Designing a minibinder against the flagellar secretion chaperone FliS

The target is FliS from unclassified Candidatus Arthromitus.

Target sequence: MLNARDTYKNSSINNVSKEKLLIMLVEGGVKFCKIAKLAFKTNNLKEIHTNLVKAQDIFYELMITLDTEKGGVWAENLKSIYAFIIDRLSRCNIEKNEAILDEVFPVVQEVNDMWQEVYKKVVNSK

Starting binder: MSDDDDEIRKIRLWLRLIRIFLVALVDGRPGDFEDIKEELEEKFDEVIKDYEEESDDDDDDDEIEDYYDETFDLLKREGFPIFLFFDD

Backbone model:
Amino acid sequence: MLNARDTYKNSSINNVSKEKLLIMLVEGGVKFCKIAKLAFKTNNLKEIHTNLVKAQDIFYELMITLDTEKGGVWAENLKSIYAFIIDRLSRCNIEKNEAILDEVFPVVQEVNDMWQEVYKKVVNSK
Amino acid sequence: MSDDDDEIRKIRLWLRLIRIFLVALVDGRPGDFEDIKEELEEKFDEVIKDYEEESDDDDDDDEIEDYYDETFDLLKREGFPIFLFFDD
């Protein structure tokens, strides 16, 4: 079965840059973490689970986009950072411990902030 | 708890370094490698110094220094790291 990224690529690849797809993914990761944070406030276990899994899937997709042979230590470290986020989201979901999400969310936000800044500069340069 | 805090701080340090690296190379002109290198050295030194001043444990210095050296080796070799991150 095709994942969401493959489906998107098959239907509109020439109309959306790889850079824009990356931005949509990182924004999605932040969104799903925020929804999970709200769900903890109402103790909505189903929404917590659903959105933490969606966030994990996003960071897994981001991790598999990296080419560590070309990107060297920078790609390897970013891949490790994505893996760290996935691990903490999984622990948060298994334990239903909002504190774990509160600790990892700033990291998720920093990943998004980084790619937003990079994307803005890429678009402005050409 | 303490180990988790150190891991998160190290992860956030690396994110700051990666962000500075990628932004500088996207902003830099292809022919200005030495200027890019000098700018990166200054920014990395600031970030690493701030990290070390906030840390109670100096053991991380050697590992960060190794990554710092690898950073400059990569810069000598390539000037377009964002394209190195993605498949064509």
């Amino acid at each position: 079965m095709l994942n969401a990224r493959d489906t998107y690529k098959n239907s509109s690849i020439n109309n959306v840059s790889k850079e824009k797809l990356l931005i949509m993914l990182v924004e999605g990761g932040v969104k799903f973490c925020k929804i999970a944070k709200l769900a903890f406030k109402t103790n909505n276990l189903k929404e917590i689970h659903t959105n933490l899994v969606k966030a994990q899937d996003i960071f897994y997709e981001l991790m598999i986009t990296l080419d560590t042979e070309k990107g060297g230590v920078w790609a390897e470290n970013l891949k490790s950072i994505y893996a760290f986020i996935i691990d903490r989201l999984s622990r948060c979901n298994i334990e239903k411990n909002e504190a774990i999400l509160d600790e990892v969310f700033p990291v998720v936000q920093e990943v998004n902030d980084m790619w937003q800044e990079v994307y803005k500069k890429v678009v402005n340069s050409k | 708890m303490s180990d988790d805090d150190d891991e998160i701080r190290k992860i956030r340090l690396w994110l700051r370094l990666i962000r500075i690296f990628l932004v500088a190379l996207v902003d830099g002109r292809p022919g200005d490698f030495e200027d890019i290198k000098e700018e990166l050295e200054e920014k990395f030194d600031e970030v690493i110094k701030d990290y070390e001043e906030e840390s109670d444990d100096d053991d991380d210095d050697d590992e960060i220094e190794d990554y710092y050296d690898e950073t400059f080796d990569l810069l000598k070799r390539e000037g377009f790291p964002i394209f190195l991150f993605f498949d064509d």

All structures and outcomes here are computed, and none has been measured in the laboratory.

If Y67L/E70Q/L84F is made, the binder is predicted to bind better. On the binder's third helix, residue 67 moves from target V73 to W74, while residue 70 now only grazes V73. In the tail, L84 lay against target K70 and hydrogen-bonded to G71 through its backbone, whereas F84 reaches target W115. More nonpolar contact with these tryptophans may help, though no single substitution can take the credit. This mutant becomes the best design so far.

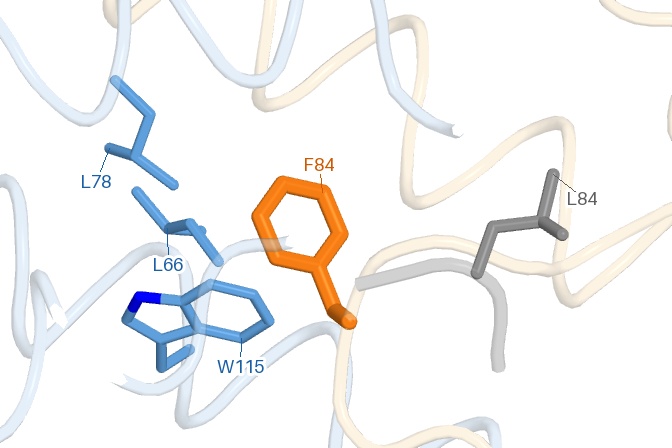
L84F near target L66, L78 and W115, with the old binder overlaid on the new pose, the old side chain gray, the new one orange and target residues blue. Here and below, any dashes link polar atoms that lie close in one sampled model; the description keeps to bonds found in a majority of the models.

Incorporating D88N is expected to reduce affinity. The binder's terminal aspartate forms a salt bridge with target K18, while the neutral asparagine merely brushes target T65 and D67. The lost charge may matter, but contacts also change in the first helix, so the cause is uncertain. D88 stays.

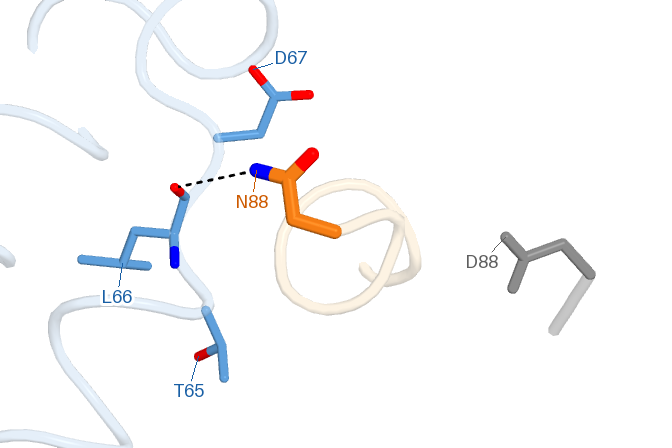
D88N near target T65, L66 and D67, with the old binder overlaid on the new pose.

The prediction for L22I is that binding goes up. Both side chains sit on the binder's first helix against target M114, W115 and V118. Elsewhere, binder I8 gains contact with target E103, and binder R19 lies more closely against E117. Perhaps isoleucine's branching near the backbone seats the helix better on the same hydrophobic patch. L22I is carried forward.

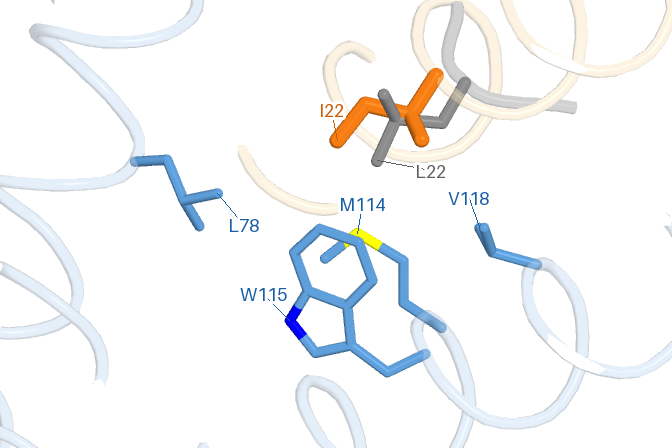
L22I with target L78, M114, W115 and V118.

According to the model, D5Q/I8A/I22L likely diminishes binding greatly. Binder residue 5 has no stable partner in either form. Shortening I8 keeps its contact with target F84 but gives up E103, and binder I11 loses target V107. Both the thinner packing and the reversal of the favorable change at position 22 could contribute. The mutant is set aside.

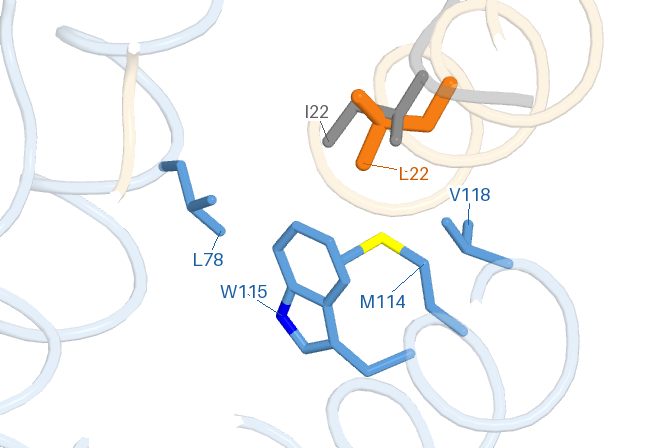
I22L with target L78, M114, W115 and V118.

With V23L, the binder is predicted to bind far worse. Valine, on the first helix, rests against target E117 and K121, and leucine adds V118. But binder I11 loses target V107, and binder R19 no longer lies along D113 and E117. The longer side chain may prop the helix away from the surface, so valine stays.

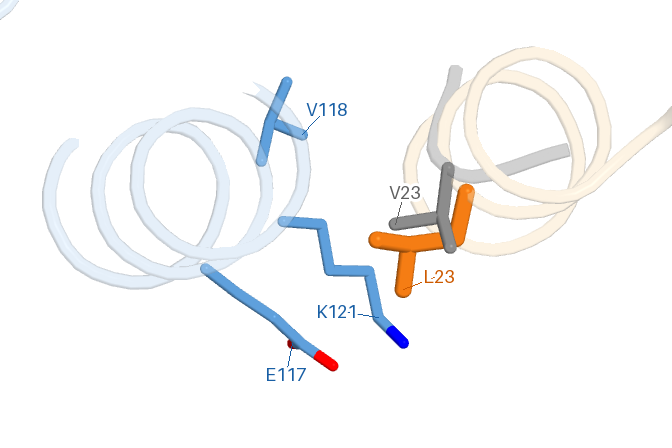
V23L with target E117, V118 and K121.

Introducing D87V is expected to lower affinity. It removes a like-charge pairing with target D67, and the valine touches that residue and makes a backbone hydrogen bond to T65. However, binder P81 leaves target K70, and binder F83 loses both target L66 and its backbone hydrogen bond to D67. The rearranged tail apparently costs more than the charge relief gains, and D87 is kept.

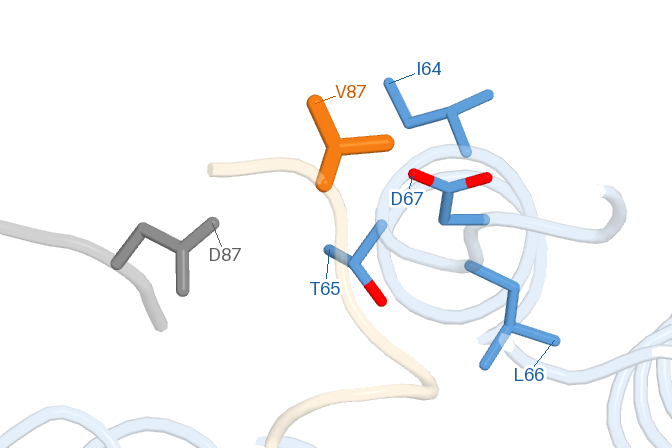
D87V near target I64, T65, L66 and D67, with the old binder overlaid on the new pose.

For L17F, the computed call is that binding is sharply down. Either residue contacts target W74 from the first helix, but with phenylalanine, binder T71 loses its hydrogen bond to that tryptophan and binder F83 loses target L66. The ring probably crowds a site already enclosed by binder side chains. Leucine stays.

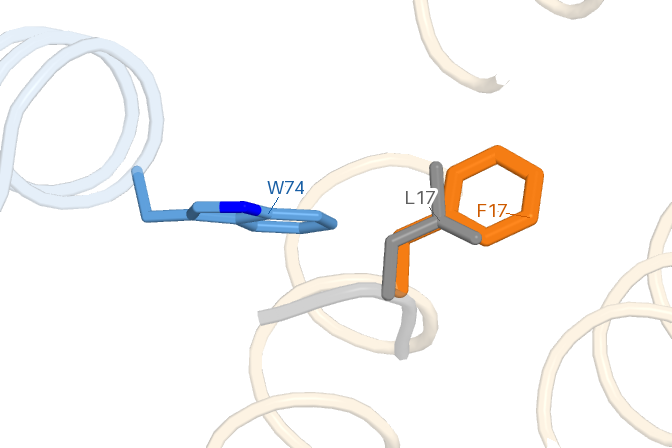
L17F beside target W74.

From what the model says, T71L/F85D/F86Y likely weakens binding severely. Leucine at binder position 71 still touches target W74 but cannot supply threonine's hydrogen bond. In the tail, F85 lay against target K18, E19 and L22, whereas aspartate finds no lasting partner. Residue 86 trades target R5, L21, L25 and T65 for K18. Any of these losses could matter, and none of the substitutions is kept.

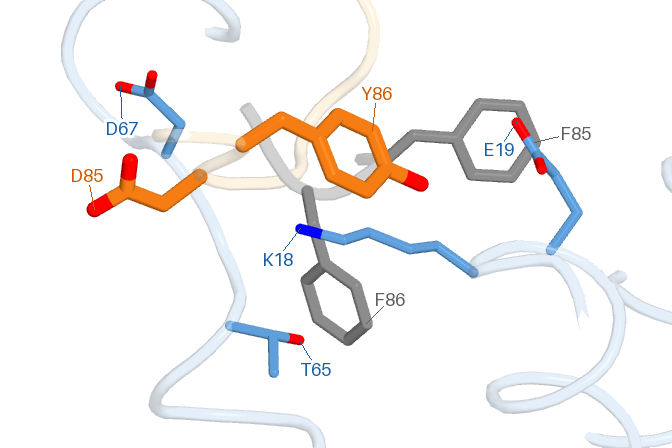
F86Y and F85D near target K18, E19, T65 and D67, with the old binder overlaid on the new pose.

If F86Y is made alone, predicted binding is much worse. The phenylalanine nestles among target R5, L21, L25 and T65, but tyrosine only skims K18 and T65. The added hydroxyl is presumably too polar or too long for this leucine-lined site, which fits its departure in the preceding mutant too. F86 stays.

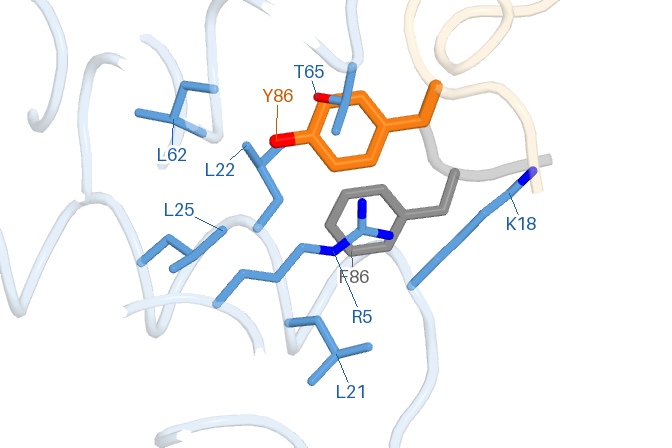
F86Y with target R5, K18, L21, L22, L25, L62 and T65.

Incorporating I22L/V23K/L67F is predicted to cut affinity heavily. Binder residues 22 and 67 keep their partners, but lysine at 23 loses target K121 and scarcely reaches E117. Binder I11 again leaves target V107. A long, positive side chain may be poorly placed beside K121, although the other substitutions cloud the comparison. The best design so far is unchanged.

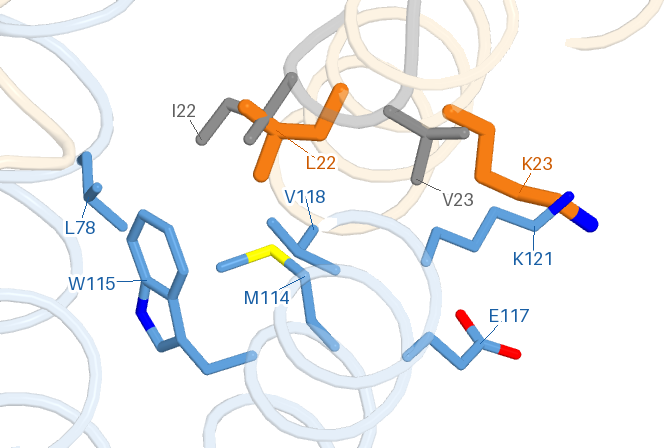
I22L and V23K with target L78, M114, W115, E117, V118 and K121.

For D88N, now on the background containing I22, modelled binding is steeply down. Here neither side chain holds a stable target contact, so a broken salt bridge cannot be the general explanation. Binder F83 loses target L66 and its backbone hydrogen bond to D67, hinting that the terminal residue influences how the tail lies. Aspartate is retained.

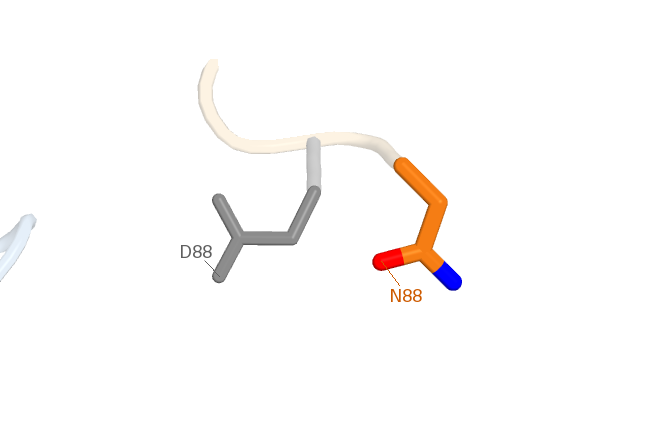
D88N with the old binder overlaid on the new pose and no target residue near enough to draw.

The model suggests that D4L/D87N/D88Y likely diminishes binding. Locally it looks attractive: binder residues 4 and 87 shed like-charge pairings, L4 meets target F84 and R88, N87 makes a backbone hydrogen bond to T65, and Y88 reaches L21 and T65. But the pose shifts, breaking the salt bridge from binder E7 to target R88 and parting binder I11 from V107. Those losses seem to outweigh the gains, and the mutant is dropped.

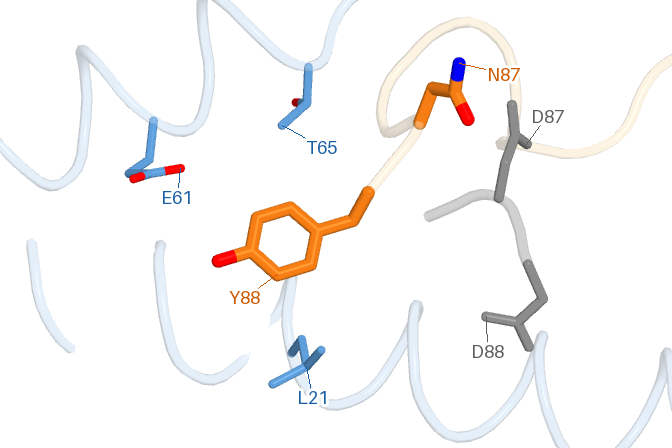
D88Y and D87N near target L21, E61 and T65, with the old binder overlaid on the new pose.

If V23E/V26Y/E63Y is made, the binder is expected to bind far worse. Glutamate at 23 keeps contact with target K121 but brings a negative charge beside E117. Tyrosine at 26 keeps V122 and exchanges V118 for K121 and S125, while residue 63 has no stable partner either way. Binder I22 also loses target M114, so repulsion and bulk may be unseating this end of the helix. Nothing is carried forward.

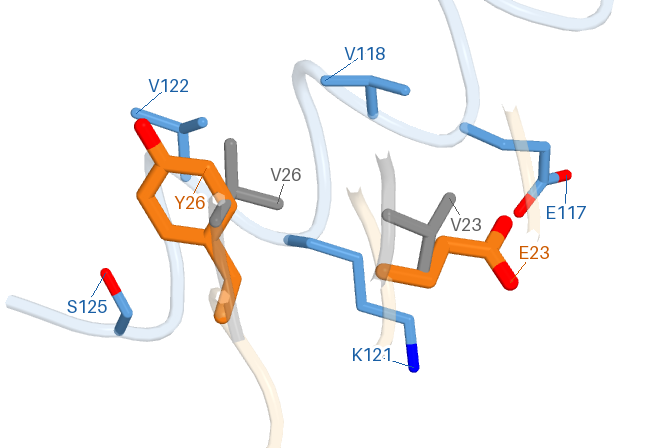
V26Y and V23E with target E117, V118, K121, V122 and S125.

Adding I11A/T71L/D88N is predicted to reduce affinity greatly. Binder I11 spans target I81, F84 and V107, whereas alanine reaches only F84. Residue 71 again loses its hydrogen bond to W74, and N88 only grazes target K18. The pose shifts, with binder I18 and I22 losing M114 and W115, respectively. A weakened hydrophobic anchor is plausible, but D88N is unfavorable even alone. The mutant is discarded.

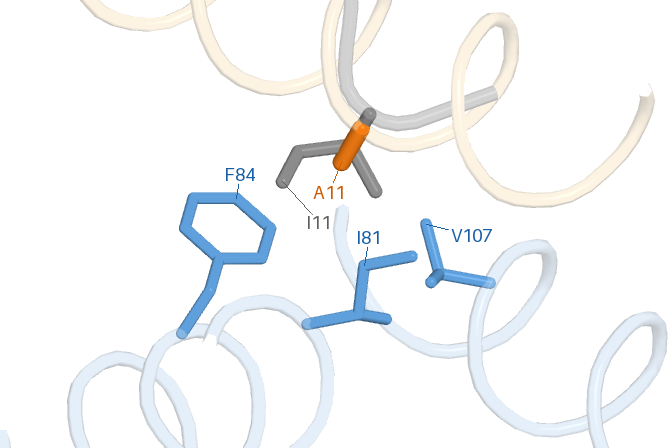
I11A with target I81, F84 and V107.

The predicted verdict on I8V/L67F/L74R is that binding is far down. Valine at binder position 8 keeps target F84 but loses E103. Phenylalanine at 67 adds target V73, and arginine at 74 swaps leucine's contact with G71 for a hydrogen bond to the K70 backbone. Meanwhile binder L17 loses target W74, suggesting that the larger residues disturb the packing around it. These substitutions are not kept.

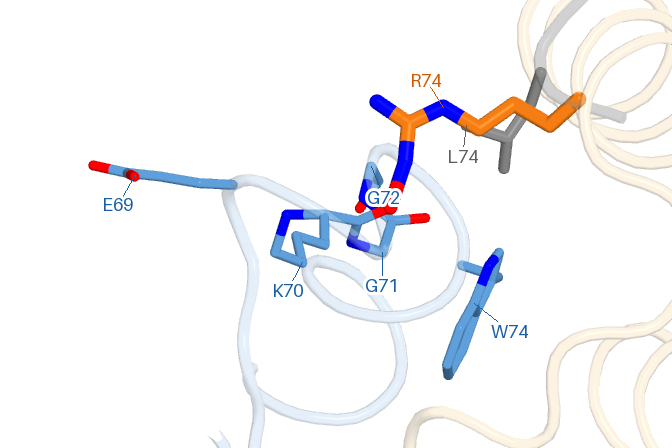
L74R with target E69, K70, G71, G72 and W74.

By the model's account, D27L likely weakens binding a great deal. The aspartate, on the first helix, forms a salt bridge with target K121. Leucine still touches the lysine but cannot pair with its charge, which is the simplest explanation, though the tail also loses contact with target L66 and K70. D27 stays.

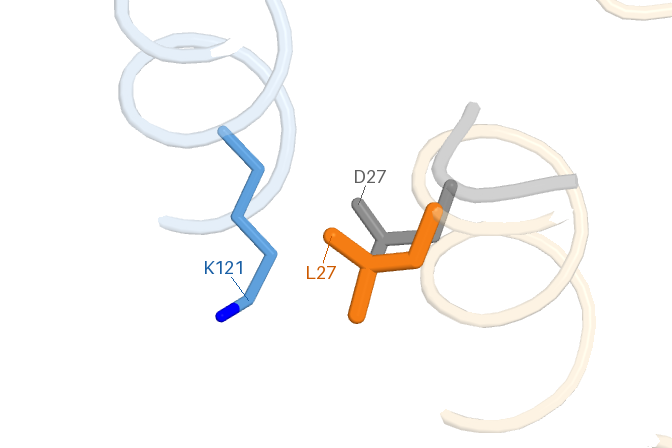
D27L beside target K121.

If L15I/I18Q/F44Q is made, the model cannot place the binder reliably, so binding is not predicted with any confidence. Beforehand, binder L15 contacts target I81, E110 and V111, I18 contacts W74, N77, L78 and M114, and F44 on the second helix contacts W74. Polar glutamines probably suit this largely hydrophobic center poorly, but there are no trustworthy new contacts to compare. The mutant is set aside.

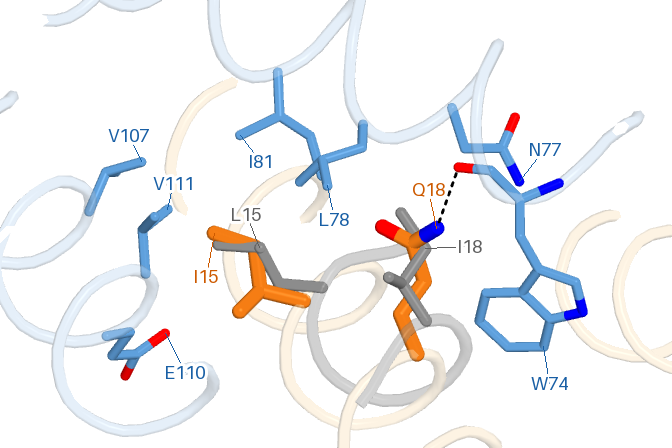
L15I and I18Q with target W74, N77, L78, I81, V107, E110 and V111.

The best design overall carries L22I/Y67L/E70Q/L84F. It is predicted to bind far better than the starting binder, and its interface is modelled with confidence.

Final binder: MSDDDDEIRKIRLWLRLIRIFIVALVDGRPGDFEDIKEELEEKFDEVIKDYEEESDDDDDDDEIEDLYDQTFDLLKREGFPIFFFFDD

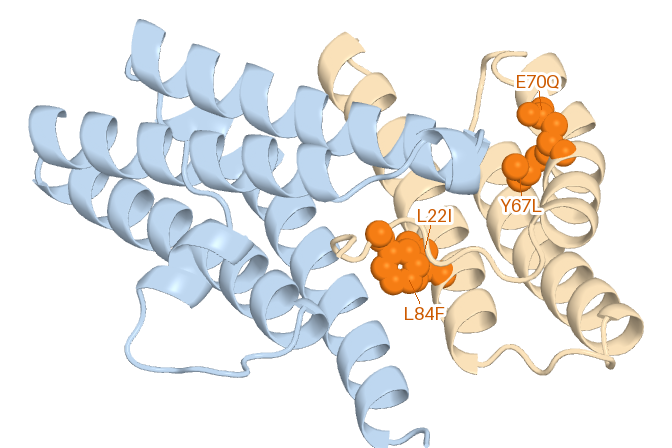
The final complex, with the target pale blue, the binder pale orange and side chains that differ from the start as orange spheres.

The predictions favor a binder whose first helix lays closely fitted aliphatic side chains, I8, I11, L15, I18 and I22, along the target surface running from F84 and V107 to M114, W115 and V118. Isoleucine is preferred to leucine at 22, and compact valine to leucine at 23. Charged residues flank this strip, with binder E7, R12, R19 and D27 pairing with target R88, E110, E117 and K121, respectively. Of these, only D27 is tested directly.

Target W74 is a second focus, enclosed by binder W14, L17, I18, F21, F44, L67 and T71. Leucine suits position 17 better than phenylalanine, and T71 supplies a hydrogen bond, though it is never changed alone. In the tail, the models favor phenylalanines at 83 to 86, with F83 bonded through its backbone to target D67, F84 against W115 and F86 beside L21 and L25. They also favor keeping binder D87 and D88, for reasons the direct contacts do not settle.

The changes to avoid are extra bulk at 17 or 23, a hydroxyl on the ring at 86, loss of the acid at 27 and, less certainly, small or polar residues in the hydrophobic strip. A new local contact is seldom predicted to pay when the helix or tail gives up its grip elsewhere.